# Substitutions in a minibinder against Cmr5

The target is the CRISPR type III-B/RAMP module-associated protein Cmr5 from Campylobacterales.

Target sequence: MSKARIEKYIPEAIKVLNASFSDGIIPKAYNGYISSFGASIVQSGLKPTLALFENKNAQTKEDKSYLSKLILKILPNTQGESLLYYVLENQAKEELLKEEIIDIAIALKLSIRTFKLKD

Starting binder sequence: SEEEEAGAAEDEALGALSPEAKARRRERFLKKYPDVAPYVITALLENFEDKDGKEMTALQISRRLREALEEFRRIVNHGEV

Predicted complex (target, then binder):
């Protein structure tokens, strides 16, 4: 965890959230998904967490894979639709990516407080 | 706190979302949270005022922003996720 990196990501997180939820209203479920995503990375590791969140067969109120897509959009110099795939392509720096992804999740957690939430 | 309430009362008198009230609120938060980068405080404040500010009193705005910045402190100081 890096304070400076979390701070750096907050303006970009706000930008990505505004672009992704254009009415400025975010499903409340994402508040919980962000918290459990961060906790799961710490407890179970990065790749297992991404595999779980990107599982298209999950029966959840909101799409968990959209959270990992948001994180991919915030990560600098990235393209594609899957954060898991990006991590698999960059395994040599997986520990650095893990730390950076945790910091982005924290930035999202803080930034989402400035949006309206819906049930 | 008495300072938060006094500042918010002045903001409410000016209009909670008036340019003057926004500037005064930003200045108060910059002074209270010197450990948070100014561009972060500005980004959070502007987005929040644009989203929910019309539906809240000046005191409610200040309290919600304080809660966000106190959470930031807790996470950074204690490593919570």

Every structure and change in binding described here is predicted, not measured.

## Step 1

Q: Binder A37 hydrogen-bonds through its backbone to target E7, E55 forms a salt bridge with target K116, and E67 grazes target R113. What would you expect A37→L + E55→M + E67→M to do to binding?

A: It is predicted to weaken binding greatly, so the start remains the running best. L37 adds packing against target E7, M55 lies against target G24, I25 and K116, and binder M67 stays peripheral. Nonpolar contact may be a poor exchange for the salt bridge, though no substitution is tested alone.

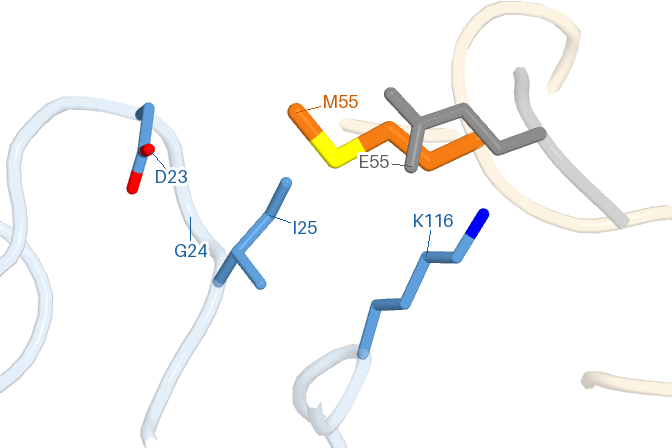
E55→M near target G24, I25 and K116, with the old binder overlaid on the new pose (old side chain gray, new orange, target blue). Each close-up shows one of several predicted models, with close polar atoms joined by dashes; some don't hold up in repeat predictions, and the text doesn't count them.

## Step 2

Q: Binder D50 has no stable contact, and V76 touches target K3. Should D50→K + V76→M bind more or less avidly than the running best?

A: More avidly, by prediction, and it becomes the running best. K50 hydrogen-bonds to target N18, and M76 reaches target M1 as well as K3. Longer side chains may help at either position.

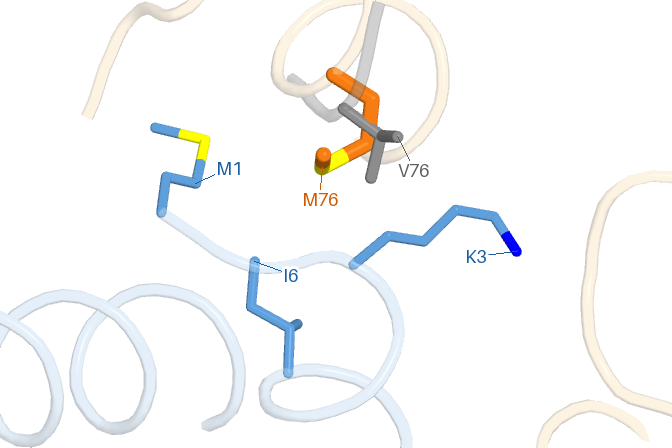
V76→M beside target M1, K3 and I6.

## Step 3

Q: On binder helix 3, F48 rests against target R113 and T114, while K51 now lacks a steady partner. On helix 4, A68 touches target R113. Where does F48→I + K51→N + A68→I stand relative to the running best?

A: Ahead in predicted binding, and all three substitutions carry forward. I48 retains target T114, N51 hydrogen-bonds to that residue's backbone and touches target F115, and I68 spans target L110 and R113. Isoleucine plausibly fills space that alanine leaves empty, but the credit cannot be divided.

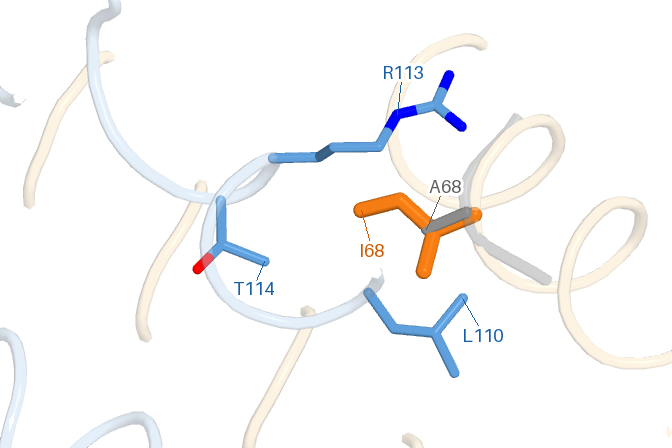
A68→I beside target L110, R113 and T114.

## Step 4

Q: Binder I48 touches target T114, and F72 sits among target K3, I6, E7 and L110. How would you expect I48→T + F72→K to affect binding?

A: Predicted binding falls sharply. No reliable pose emerges, so the new contacts are unknown. A likely cause is placing a charge where the aromatic ring covers hydrophobic surface, although the threonine may contribute.

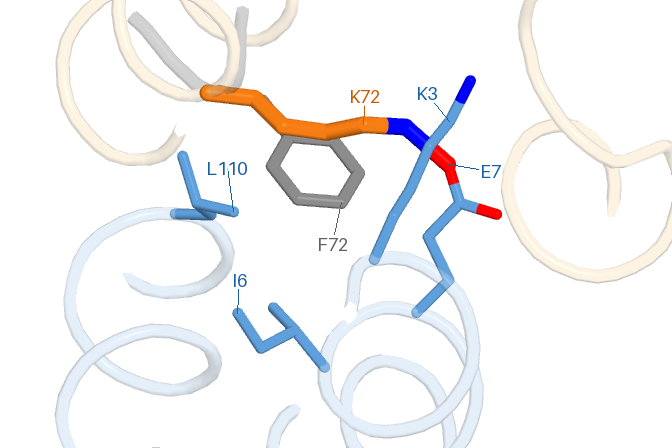
F72→K with target K3, I6, E7 and L110.

## Step 5

Q: Binder L44 and I48 meet target T114, L44 also meets target I10, and M76 covers target M1 and K3. Is L44→S + I48→S + M76→E likely to bind more or less avidly?

A: Far less avidly in the prediction, with no trustworthy placement on the target. Making three nonpolar side chains polar or charged probably removes too much hydrophobic packing.

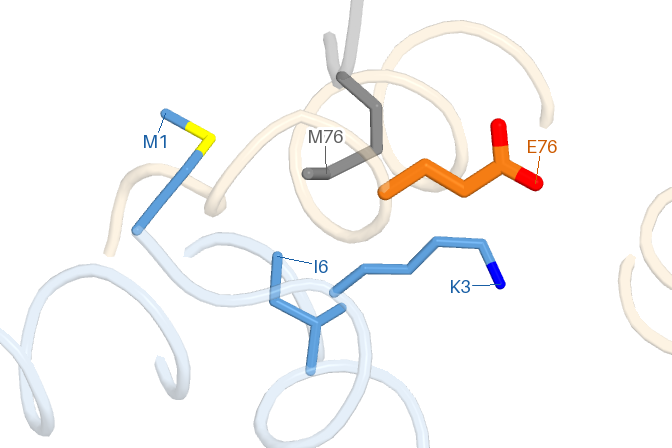
M76→E near target M1, K3 and I6, with the variant overlaid on the earlier pose.

## Step 6

Q: Binder Y39 hydrogen-bonds to the target backbone at E7 and K8 and leans on target E7 and P11. Binder D52 touches target K116. Where would you place Y39→E + D52→P?

A: About level with the running best in predicted binding, so neither is kept. Binder E39 makes no lasting contact, while P52 meets target T114 and F115, which binder N51 releases. Binder A43 now touches target P11, perhaps offsetting the missing ring.

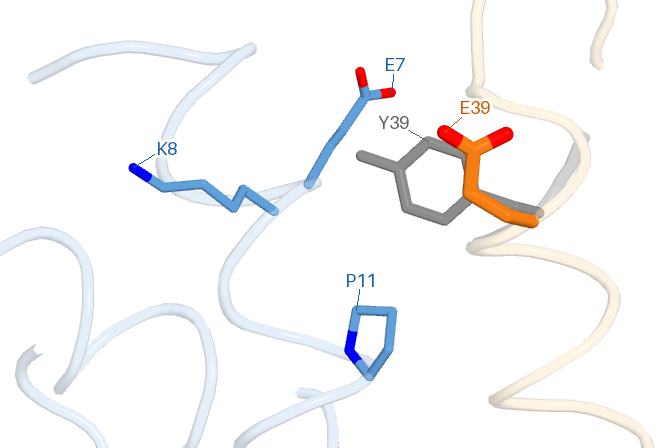
Y39→E beside target E7, K8 and P11.

## Step 7

Q: Binder Y39 contacts target E7, K8 and P11, M76 touches target M1 and K3, and binder N77 has no regular partner. What should Y39→E + M76→V + N77→R do to binding, if anything?

A: Next to nothing is predicted, and the running best stays. Binder E39 and R77 hold no steady contacts, and V76 keeps only target K3. Methionine at 76 therefore seems optional, at least in this combination.

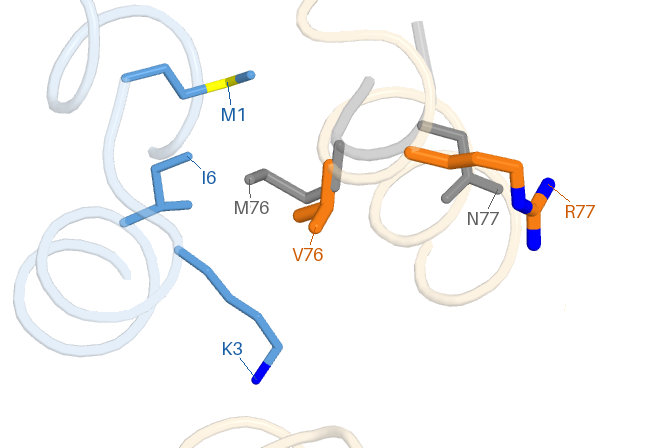
M76→V + N77→R near target M1, K3 and I6.

## Step 8

Q: Binder V40 nestles against target E7 and I10, while Y39 bonds to the target backbone. Would Y39→D + V40→R bind more or less avidly than the running best?

A: Less avidly, as modelled. Binder D39 disengages, while R40 bonds to the backbone of target E7 and touches target E7 and P11, but not I10. Since losing the tyrosine is tolerated in earlier steps, bulky arginine is the likelier cause, though aspartate may contribute.

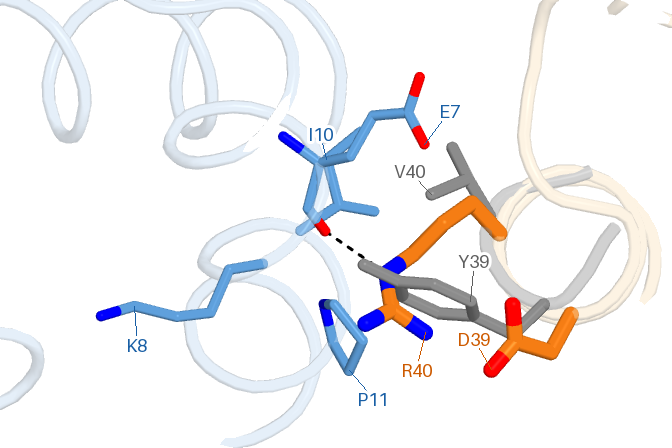
Y39→D + V40→R beside target E7, K8, I10 and P11.

## Step 9

Q: The same binder pair, Y39 and V40, covers target E7, K8, I10 and P11. Where does Y39→R + V40→N stand?

A: Roughly level in computed binding, and it is not adopted. R39 only skims target E7 and K8. N40 hydrogen-bonds to target E7 and preserves contact with target I10, suggesting that a compact side chain fits here even when polar.

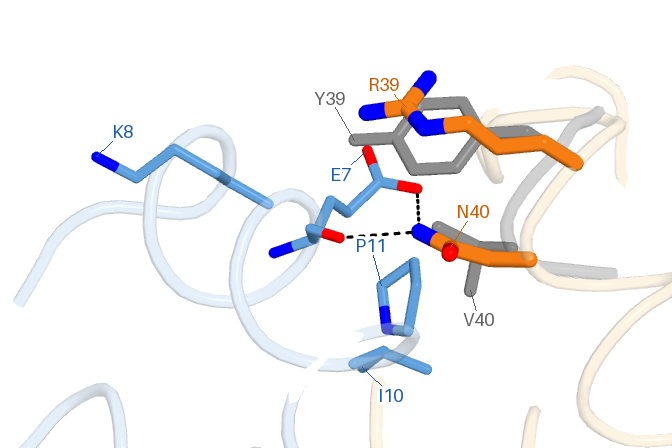
Y39→R + V40→N beside target E7, K8, I10 and P11.

## Step 10

Q: Binder loop residue D35 bonds through its backbone to target K3, E67 pairs with target R113, and I75 touches target M1 and I106. What do you expect from D35→E + E67→W + I75→V?

A: Predicted binding hardly moves, so nothing carries forward. Binder E35 and V75 keep the same partners, as suits conservative changes. W67 lies against target R113, possibly replacing the salt bridge's contribution with packing.

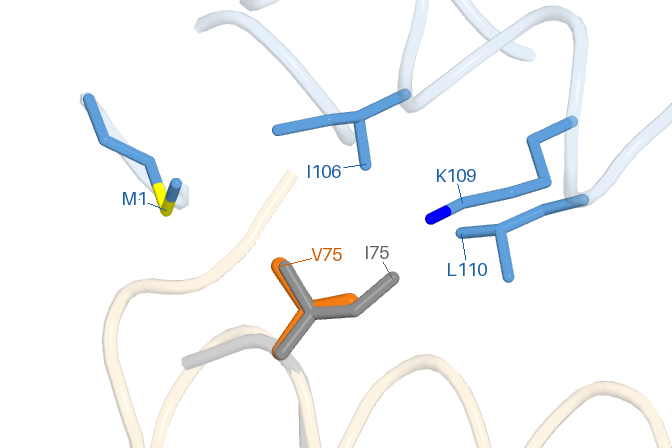
I75→V near target M1, I106, K109 and L110.

## Step 11

Q: Binder N47 touches target I14, T114 and F115 and hydrogen-bonds to target N18 and T114. Binder G79 brushes target M1. Should N47→Q + G79→S bind more or less avidly?

A: About equally, by prediction, leaving the running best unchanged. Q47 keeps the packing and the bond to target N18, while binder S79 remains marginal. Hydrogen bonds from binder positions 47 and 51 to target T114 disappear, so they may be dispensable.

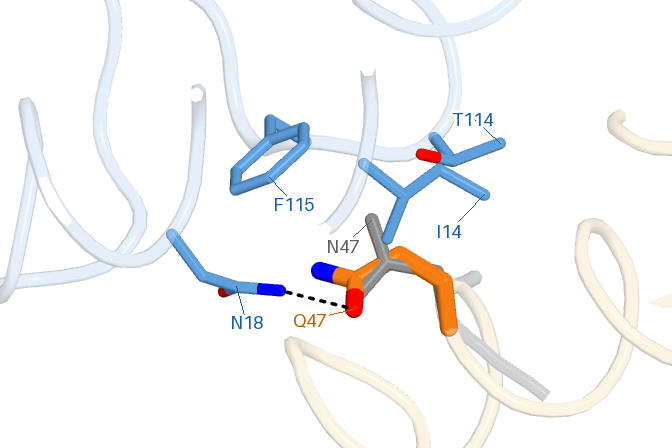
N47→Q among target I14, N18, T114 and F115.

## Step 12

Q: Binder D35 bonds to target K3, Y39 contacts target E7, K8 and P11, and I48 meets target T114. How does D35→N + Y39→I + I48→F compare with the running best?

A: It falls behind in predicted binding. Binder N35 keeps its backbone bond, I39 touches only target P11, and F48 still meets target T114. The contacts do not explain the drop, since the tyrosine's bonds are lost elsewhere without penalty.

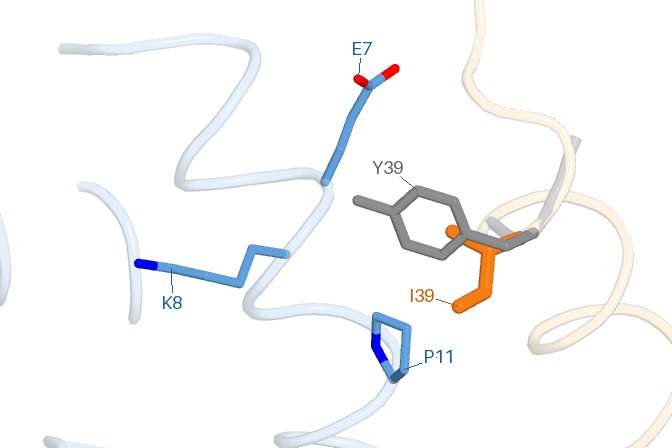
Y39→I beside target E7, K8 and P11.

## Step 13

Q: Binder N51 bonds to the target backbone at T114 and touches target F115, while E80 grazes target M1. What would N51→Y + E80→V do to binding?

A: Essentially nothing, as computed, and neither is retained. Y51 lies against target G24, F115 and K116, and binder V80 stays at the fringe. The ring's broader packing may balance the lost hydrogen bond.

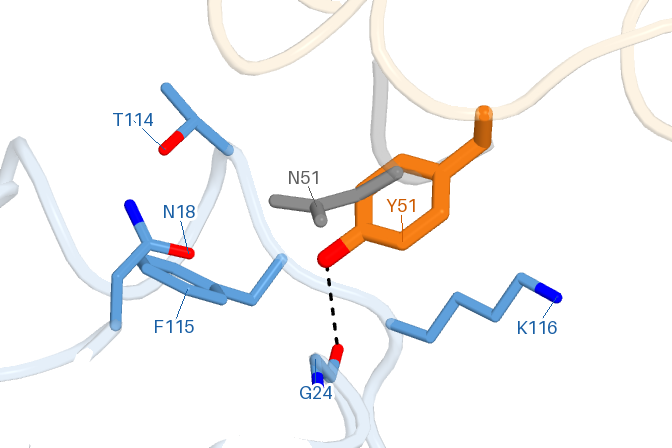
N51→Y near target G24, T114, F115 and K116.

## Step 14

Q: Binder N51 contacts target T114 and F115, and D52 rests on target K116. Would N51→T + D52→Y bind more or less avidly?

A: Modelled binding is about equal, so the running best holds. Binder T51 and Y52 bond to the target backbone at T114 and F115, respectively, and both touch target K116. Binder N47 and K50 lose their bonds to target N18, which may cancel any gain.

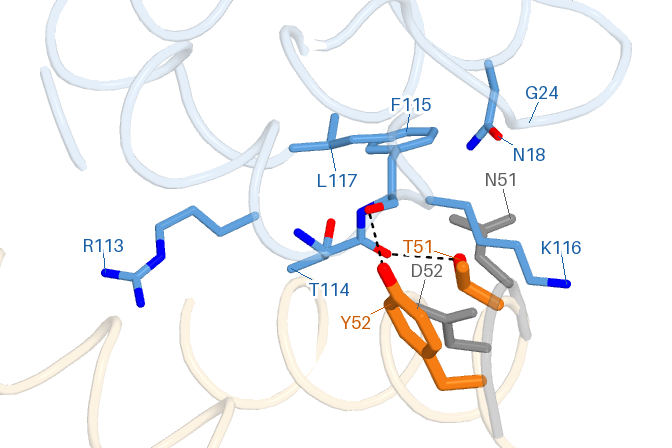
N51→T + D52→Y near target N18, T114, F115 and K116.

## Step 15

Q: Binder Y39 contacts target E7, K8 and P11, N47 engages target I14, N18, T114 and F115, and E67 pairs with target R113. Where does Y39→R + N47→G + E67→Q rank?

A: About level in predicted binding, and it is set aside. All three new residues make only glancing contact. The original interactions may contribute little, perhaps because exposed polar groups are nearly as well satisfied by water.

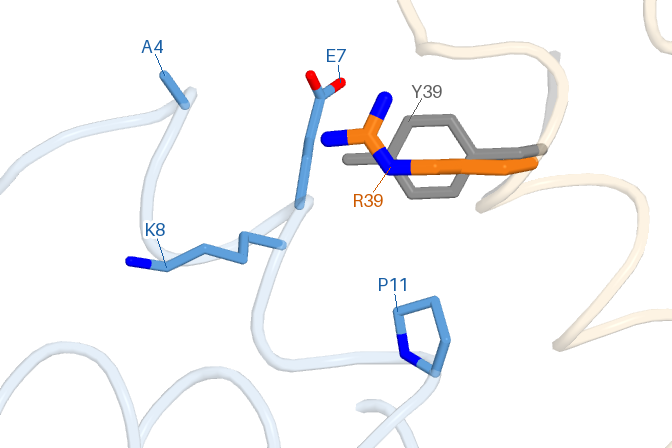
Y39→R near target A4, E7, K8 and P11.

## Step 16

Q: Binder F72 contacts target K3, I6, E7 and L110, I75 meets target M1 and I106, and Y39 bonds to the target backbone. What effect do you expect from Y39→E + F72→V + I75→M?

A: Weaker binding is predicted. E39 grazes target P11, V72 scarcely reaches target I10 and L110, and M75 touches target I6 and I106. Binder I68 also loses target L110. Since Y39→E is tolerated elsewhere, the missing ring at 72 is a plausible cause, though its effect is not isolated.

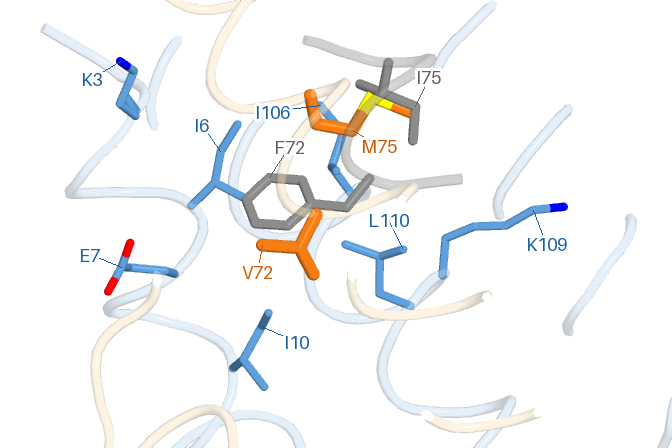
F72→V + I75→M near target I6, I10, I106 and L110.

## Step 17

Q: Binder L44 touches target I10 and T114, N47 bonds to target N18 and T114, and R64 bonds to the backbone of target R113. Should L44→F + N47→S + R64→K bind more or less avidly?

A: About equally in the prediction, so none is kept. F44 additionally reaches target L110, S47 retains target I14 and T114, and binder K64 loses the backbone bond. Position 44 apparently has room for a larger hydrophobic group.

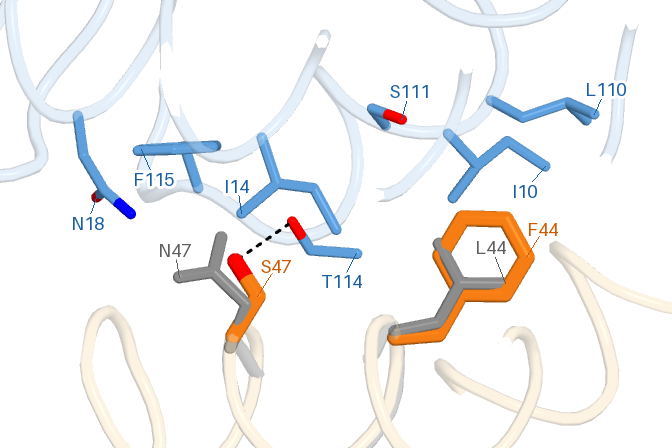
L44→F + N47→S near target I10, I14, L110 and T114.

## Step 18

Q: Binder E67 and E71 form salt bridges with target R113 and K109, respectively, and E71 also touches target L110. Where does E67→D + E71→S stand relative to the running best?

A: Roughly level in predicted binding, and the running best remains. D67 only brushes target R113, while S71 hydrogen-bonds to it. Both salt bridges vanish, suggesting that they add little net stability.

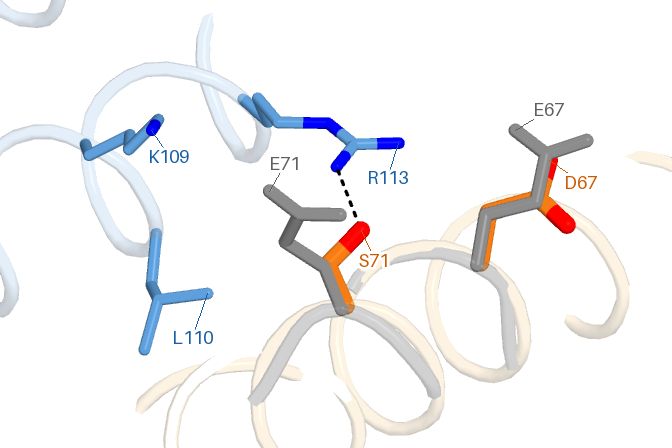
E67→D + E71→S beside target K109, L110 and R113.

## What this target wants from a binder

The best design overall comes from step 3 and carries F48→I + D50→K + K51→N + A68→I + V76→M. Its predicted binding is far better than that of the start.

Final sequence: SEEEEAGAAEDEALGALSPEAKARRRERFLKKYPDVAPYVITALLENIEKNDGKEMTALQISRRLREILEEFRRIMNHGEV

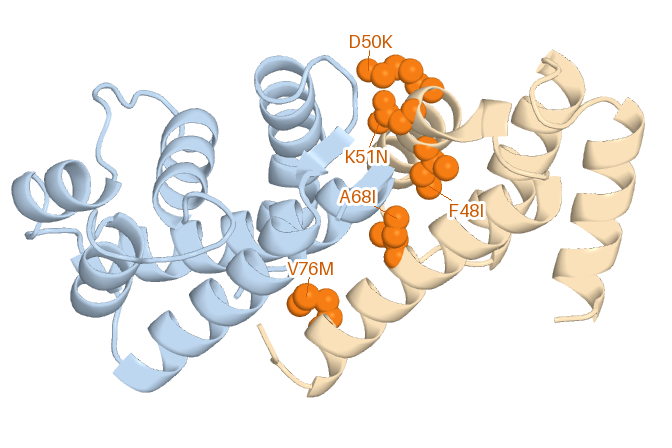
The final complex, with the target pale blue, the binder pale orange and side chains that differ from the start as orange spheres.

The predictions favor a hydrophobic face on binder helices 3 and 4 that covers target I6, I10, L110 and T114. On the binder, that means phenylalanine at 72, leucine or phenylalanine at 44, isoleucine at 48 and 68, and a compact residue at 40 that reaches target I10. Because every step combines substitutions, these preferences are inferences.

Binder positions 39, 47, 51, 52, 67 and 71 accept varied side chains, and extra contacts there bring no clear predicted gain beyond the best design. Binder K50 and M76 help as a pair, although valine also serves at 76.

The predictions disfavor combinations that put lysine or valine at binder position 72, arginine at 40, or small polar residues at 44 and 48. They also suggest caution in replacing binder A37 and E55 together with larger or nonpolar residues, which sacrifices the salt bridge to target K116.